# Fitting a nanobody to the helices of an acyl carrier protein

How do you grip a surface where greasy side chains sit right beside charged ones? On this acyl carrier protein from Paracoccaceae, the site mixes leucines, alanines and a phenylalanine with glutamates, a lysine and an arginine. A binder has to cover the nonpolar patches without stranding the charges away from water.

Target sequence: MPEVEHTLRNLTAKILSVESDRISREASFAEGLGIDSLDSVELQMAYEEAFEIEITDSDAGRLVTFGQAVDHVRSLLAAQGPSSPEGEERTAA

Starting nanobody: QVQLQESGGGLVQAGGSLRLSCAASGSIVSRAVSTWYRQAPGKQREWVATMYIGGLTLYASSVEGRFTLSRDNAKNTVYLQMNSLKPEDTAVYYCNLLRGLDAYWGQGTQVTVSS

The two are predicted to dock like this:
Amino acid sequence: MPEVEHTLRNLTAKILSVESDRISREASFAEGLGIDSLDSVELQMAYEEAFEIEITDSDAGRLVTFGQAVDHVRSLLAAQGPSSPEGEERTAA
Amino acid sequence: QVQLQESGGGLVQAGGSLRLSCAASGSIVSRAVSTWYRQAPGKQREWVATMYIGGLTLYASSVEGRFTLSRDNAKNTVYLQMNSLKPEDTAVYYCNLLRGLDAYWGQGTQVTVSS
């Protein structure tokens, strides 16, 4: 969805103090955008607060490019659904 | 079905103020990323401002310091307060609400700033 990517790009640009047009889907955080470990933590926290999602440290370590981050956030949002359900896993076998 | 209605546009002199409203028919504003865009005749649609679910707000550099986003969750409404308006702010303003992967758009409200 272009709305998720667009809002993430603007957030990323703000956190990293770069022009949003520098943030293509192929842009790597470390090499292309030059972020360090502090920037990485700040960005992860910003994404989590902006969308009320949880990005595990394991998953964060796998997100090398902006496009991968977009796809991951989209998958987390898809899992939430349009409203807050009772929110439990079904345990029936 | 969620419906969005923008309102509050109109004709105003340069230096004036307007407050745009984006009212949702369902209870989605508290759990949505809210974005305003604008489109002037013959131009591409332009991002104006976003309020994220956690309350962080971002503004395009052309409007920062002049425009302020807010929301009233009880009324399911997002507001864009526009101060110190300039002729280059003339456009149709559109509200977008992103709830999960579902995007909702209004029909737009015209803002015209005369010099």

All structures and outcomes here are computed, and none is measured. Numbering runs sequentially along each chain, with no antibody scheme. Each step mutates the nanobody and compares the result with the reference, the best design so far.

## Across the three binding loops

Step 1. Should D to N at position 102 be considered a gain-of-binding mutation?

Prediction: No, it loses a great deal of binding. This CDR3 aspartate has no steady contact with the target, yet its neutral counterpart leaves no reliable model of the complex. The contacts do not explain this, though D102 may help shape its own loop.

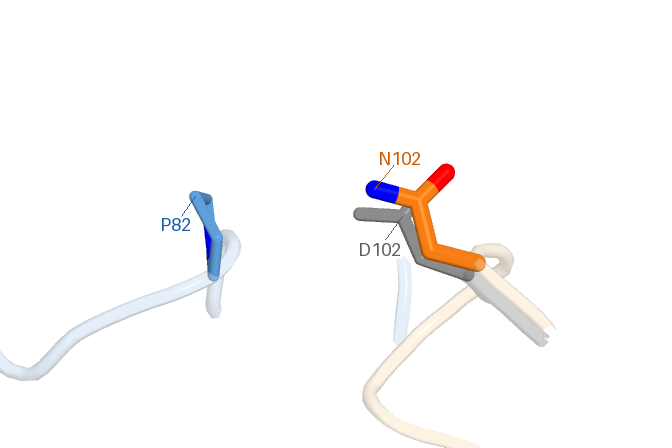
D to N at position 102, overlaid on the reference pose near target P82, with the old side chain gray, the new one orange and the target's residues blue. In every panel, a dashed line is a polar contact in that particular model; only those that persist from model to model count as bonds in the text.

Step 2. Does combining R to E at position 31, L to E at 56, L to K at 58 and L to H at 98 enhance binding?

Prediction: No, it sharply reduces binding, and no convincing pose emerges. In the reference, CDR1's R31 forms a salt bridge with target E52. In CDR2, L56 grazes target L11 and L58 lies against target N10 and K14, while CDR3's L98 covers target E3 and V4. The mutations could put like charges together and they remove nonpolar surface, but none can be blamed individually.

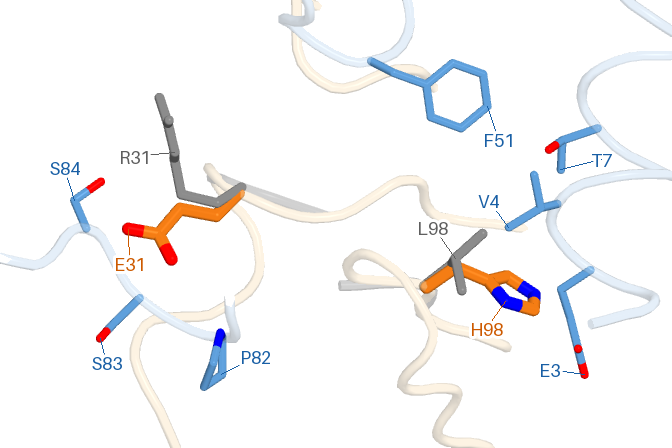
L to H at position 98 and R to E at 31, overlaid on the reference pose near target E3, V4, T7 and F51.

Step 3. Would G to L at position 54 bind less well than the reference?

Prediction: Yes, less well. This CDR2 glycine makes a backbone-to-backbone hydrogen bond with target E49. Leucine loses it and rests against target E49 and E52, plausibly poor company for a greasy side chain.

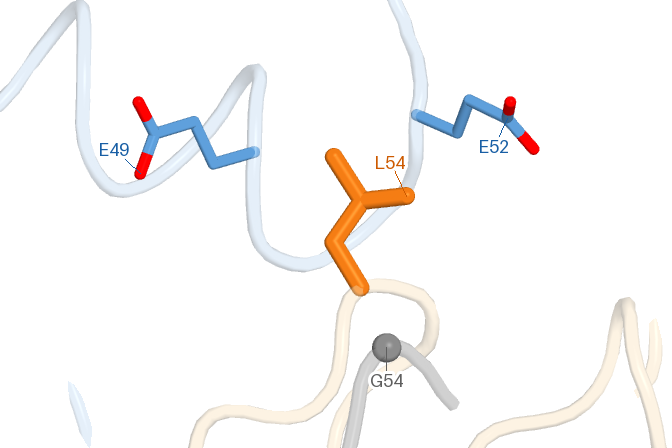
G to L at position 54, beside target E49 and E52.

Step 4. What would you expect L to T at position 101 to do to binding?

Prediction: Probably weaken it. From CDR3, L101 reaches target R74, L77 and A78. The shorter, more polar threonine keeps the last two but misses R74, and the bond from G54 to target E49 also disappears. This spot seems to prefer a larger nonpolar group.

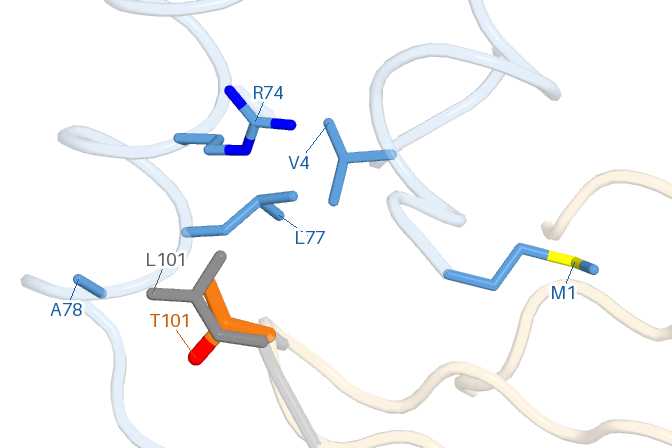
L to T at position 101, with target R74, L77 and A78.

Step 5. Is R to Y at position 31 an upgrade?

Prediction: No, more of a sidegrade. The salt bridge to target E52 gives way to tyrosine lying against target P85. Either the ring compensates or the bridge contributes little, as is common for charge pairs exposed to water. The reference keeps R31.

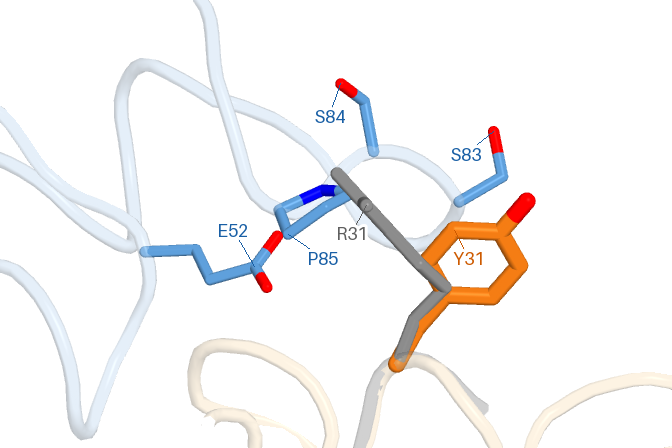
R to Y at position 31, with target E52 and P85.

Step 6. Suppose we introduce G to Y at position 54, L to R at 56, L to Q at 58 and R to K at 99. What happens to binding?

Prediction: Binding drops steeply, with no dependable pose. The mutations disturb the CDR2 contacts with target E49, L11, N10 and K14, and replace the CDR3 arginine that hydrogen-bonds to the backbone of target P82. Added bulk and lost leucines could both matter, but their effects cannot be separated. The starting design remains the reference.

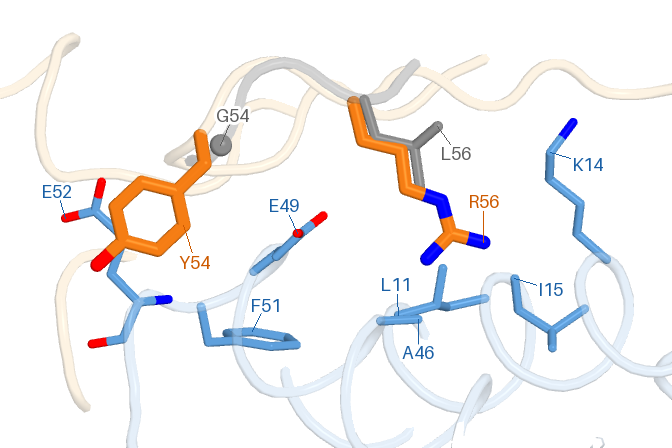
G to Y at position 54 and L to R at 56, overlaid on the reference pose near target L11, K14 and E49.

## CDR2 against the helices

Step 7. Should I to L at position 53 count as a gain-of-binding mutation?

Prediction: Yes, it gains binding. Both residues form a backbone hydrogen bond with target A50 and touch target F51 and E52, but leucine also packs against A50. Moving the branch point away from the backbone may allow a closer fit. The gain comes even though framework Y37 loses its hydrogen bond and packing with target H6, and L58 slips off target N10. L53 joins the reference.

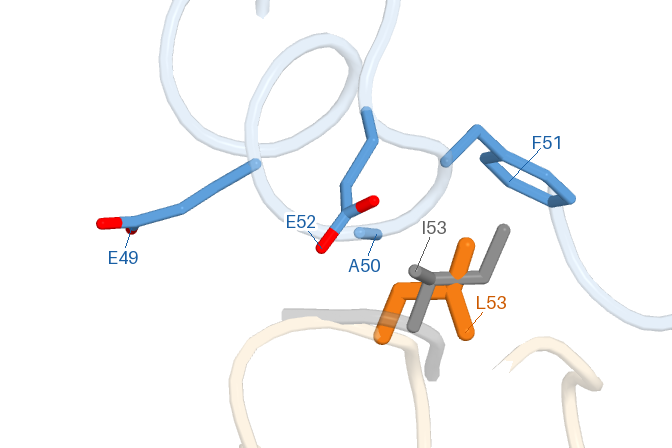
I to L at position 53, with target A50, F51 and E52.

Step 8. Does L to I at position 58 enhance binding?

Prediction: Yes, it enhances binding. Leucine now sits against target L11 and K14, whereas isoleucine contacts N10 and K14. Size and greasiness are unchanged, so shape is the likely reason: isoleucine may nestle better along the carbon portions of these polar side chains. I58 is carried forward.

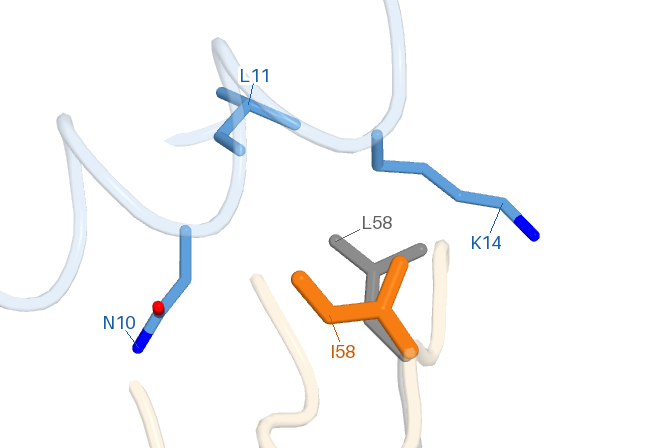
L to I at position 58, with target N10, L11 and K14.

## Along the target's first helix

Step 9. Would A to K at position 103 bind less well than the reference?

Prediction: Yes, less well. Alanine in CDR3 rests against target E3. Lysine keeps that contact and adds a salt bridge, while framework Y37 and W47 regain contact with target H6. These additions do not explain the loss. Perhaps immobilizing a long lysine and stripping away its water costs more than the bridge returns.

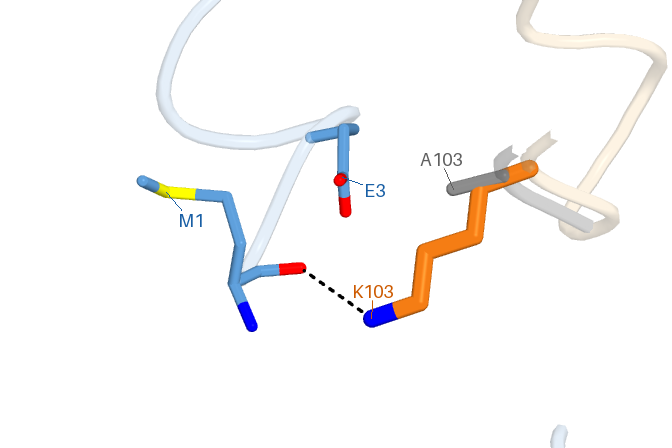
A to K at position 103, with target M1 and E3.

Step 10. What would you expect Y to H at position 52 to do to binding?

Prediction: Probably weaken it severely, as the model no longer settles on a pose. This CDR2 tyrosine hydrogen-bonds to the target backbone at T7 and L11 and packs against T7, L11 and A50. Histidine is shorter and more polar, so it likely cannot supply the same reach and nonpolar cover.

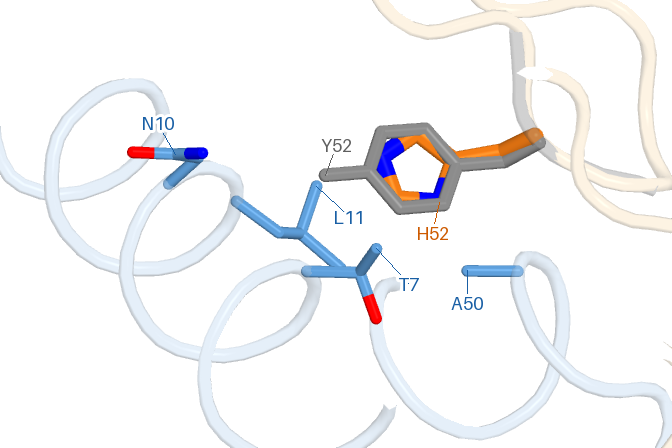
Y to H at position 52, overlaid on the reference pose among target T7, N10, L11 and A50.

Step 11. Is V to A at position 33 an upgrade?

Prediction: No, a downgrade. Valine in CDR1 touches target T7 and F51, while alanine makes no lasting contact. Trimming the side chain probably leaves a gap beside the phenylalanine ring.

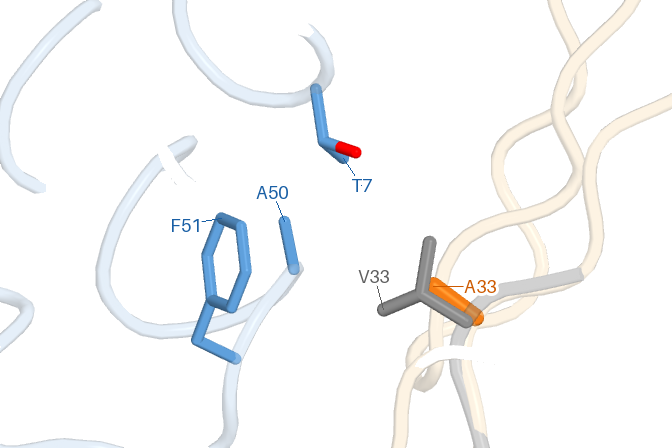
V to A at position 33, with target T7, A50 and F51.

Step 12. If we introduce L to P at position 56, what happens to binding?

Prediction: Binding falls sharply, and no credible pose remains. L56 only brushes target L11, so lost packing seems an insufficient explanation. Proline restricts the backbone and removes its amide hydrogen, which could distort CDR2.

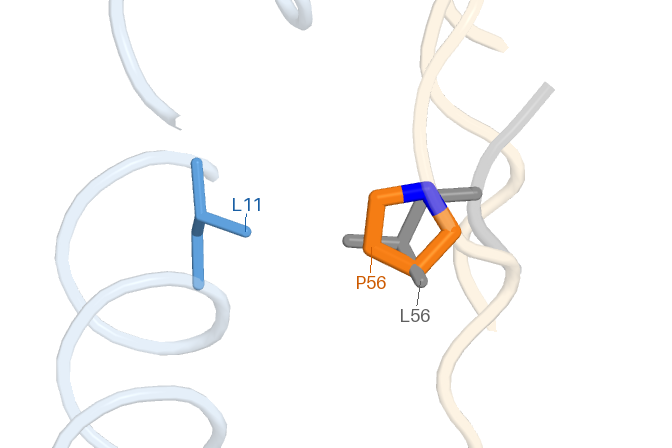
L to P at position 56, overlaid on the reference pose beside target L11.

## The CDR3 and CDR2 contact patches

Step 13. Should G to L at position 100 be considered a gain-of-binding mutation?

Prediction: No, it loses heavily, leaving the pose uncertain. This CDR3 glycine lightly touches target V4 and L77. Although those neighbors are nonpolar, there may be no room for leucine, or the loop may need a backbone bend that glycine adopts easily.

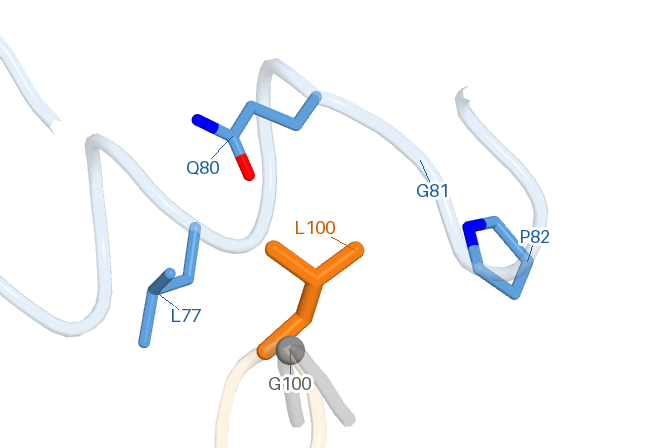
G to L at position 100, overlaid on the reference pose near target L77 and P82.

Step 14. Does D to E at position 102 enhance binding?

Prediction: No, it greatly reduces binding, again without a reliable pose. D102 now just skims target P82, too little to explain the result. Asparagine kept the size and glutamate keeps the charge, yet both fare badly, suggesting that CDR3 needs a carboxylate on a short side chain.

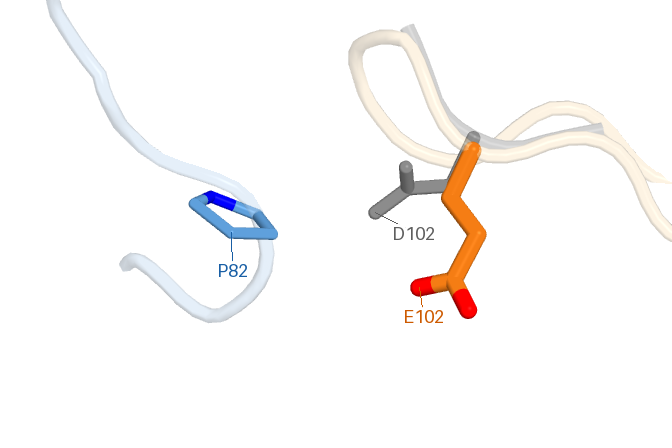
D to E at position 102, overlaid on the reference pose near target P82.

Step 15. Would G to N at position 54 bind less well than the reference?

Prediction: No, it would bind better. In the current reference, glycine has only a faint contact with target E49, and asparagine packs against it. A polar amide may suit this acidic edge better than leucine did, although leucine was tried when there was still a backbone bond to lose. N54 enters the reference.

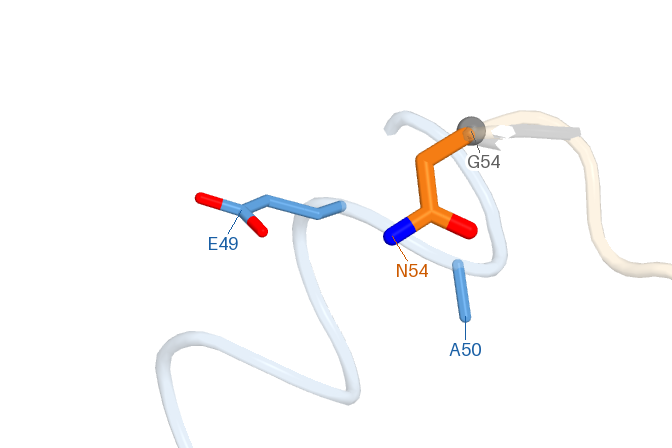
G to N at position 54, with target E49 and A50.

Step 16. What would you expect L to D at position 53 to do to binding?

Prediction: Probably weaken it drastically, with no trustworthy pose. L53 bonds to the backbone of target A50 and covers A50, F51 and E52. Aspartate would bring a negative charge onto nonpolar surface and close to target E49 and E52, likely costing packing and adding repulsion.

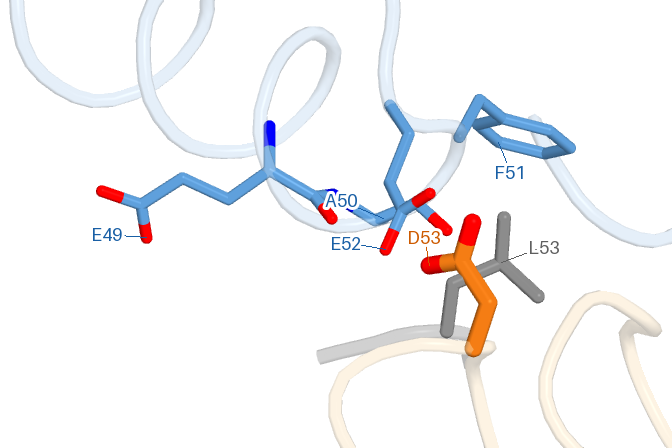
L to D at position 53, overlaid on the reference pose near target E49, A50, F51 and E52.

Step 17. Is the combination of V to I at position 33, R to L at 99, L to I at 101 and A to S at 103 an upgrade?

Prediction: Yes, an upgrade. The partners hardly change: I33 still meets target T7 and F51, L99 takes over the arginine's contact with target S83, and S103 stays against target E3. I101 retains target R74 and A78 but gives up L77, and framework W105 loses its hydrogen bond to target E3. A snugger fit is possible, but the contacts offer no clear explanation and no single mutation earns the credit. All four are carried forward.

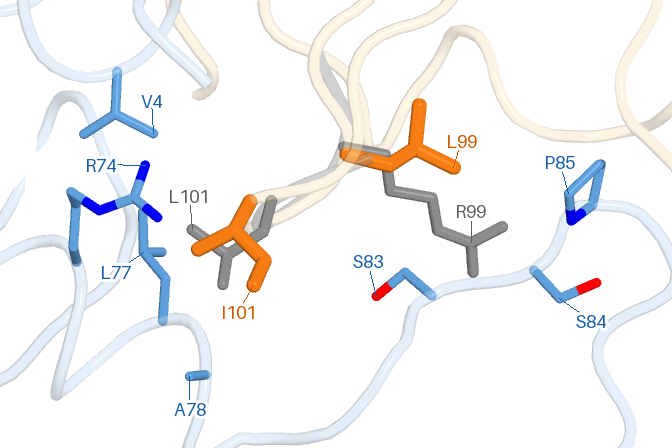
L to I at position 101 and R to L at 99, with target R74, L77, A78 and S83.

Step 18. Suppose we introduce I to N at position 33, Y to I at 52, L to F at 53 and L to N at 99. What happens to binding?

Prediction: Binding decreases dramatically, and the complex cannot be placed with confidence. I33, Y52 and L53 all meet target F51 in the reference, while L99 touches target S83. Isoleucine cannot make the tyrosine's side-chain hydrogen bonds, the asparagines remove nonpolar surface, and phenylalanine may crowd its neighbors. Any of these could contribute.

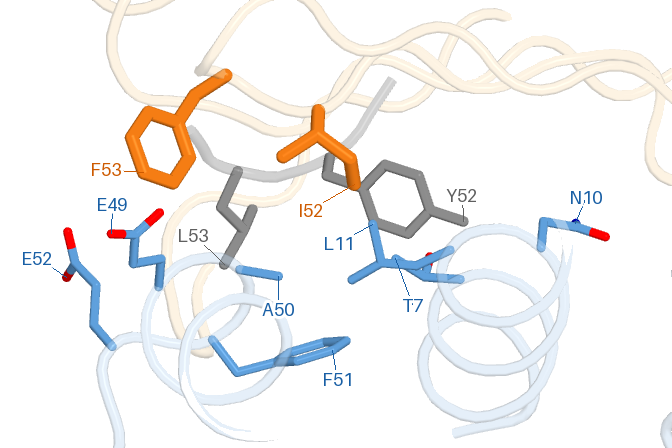
Y to I at position 52 and L to F at 53, overlaid on the reference pose near target T7, L11, A50 and F51.

## The interface as a whole

The best design comes from step 17. It carries I33, L53, N54, I58, L99, I101 and S103, has a confidently modelled interface, and is predicted to bind far better than the starting nanobody.

Final sequence: QVQLQESGGGLVQAGGSLRLSCAASGSIVSRAISTWYRQAPGKQREWVATMYLNGLTIYASSVEGRFTLSRDNAKNTVYLQMNSLKPEDTAVYYCNLLLGIDSYWGQGTQVTVSS

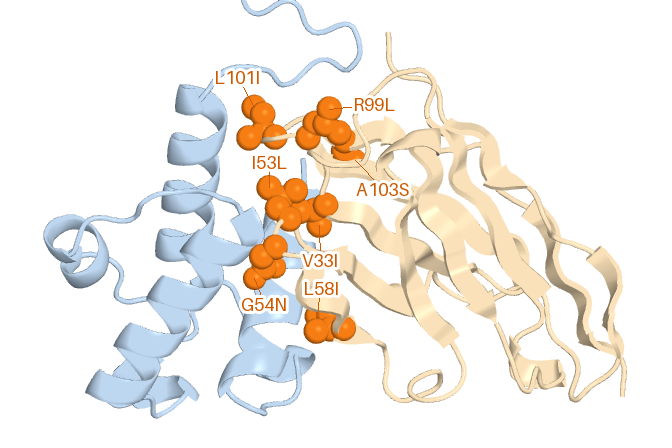
The final complex, with the target pale blue, the nanobody pale orange and the side chains that differ from the start shown as orange spheres.

The predictions favor close nonpolar packing around target T7, L11, A50 and F51. On the nanobody, that means tyrosine at 52 to pack and reach the target backbone, leucine at 53, and a branched side chain larger than alanine at 33. Beside this core, they favor isoleucine at 58 against target N10 and K14, and polar asparagine at 54 against target E49.

In CDR3, the favored designs keep L98 over target E3 and V4, leucine or isoleucine at 101 against target R74 and A78, and a small residue at 103. G100 and D102 appear worth preserving despite their minimal contact with the target.

The predictions argue against a negative charge at 53, leucine at 54, proline at 56 and added bulk at 100. They also give little reason to chase salt bridges, since replacing the one at 31 is neutral and adding one at 103 accompanies weaker computed binding.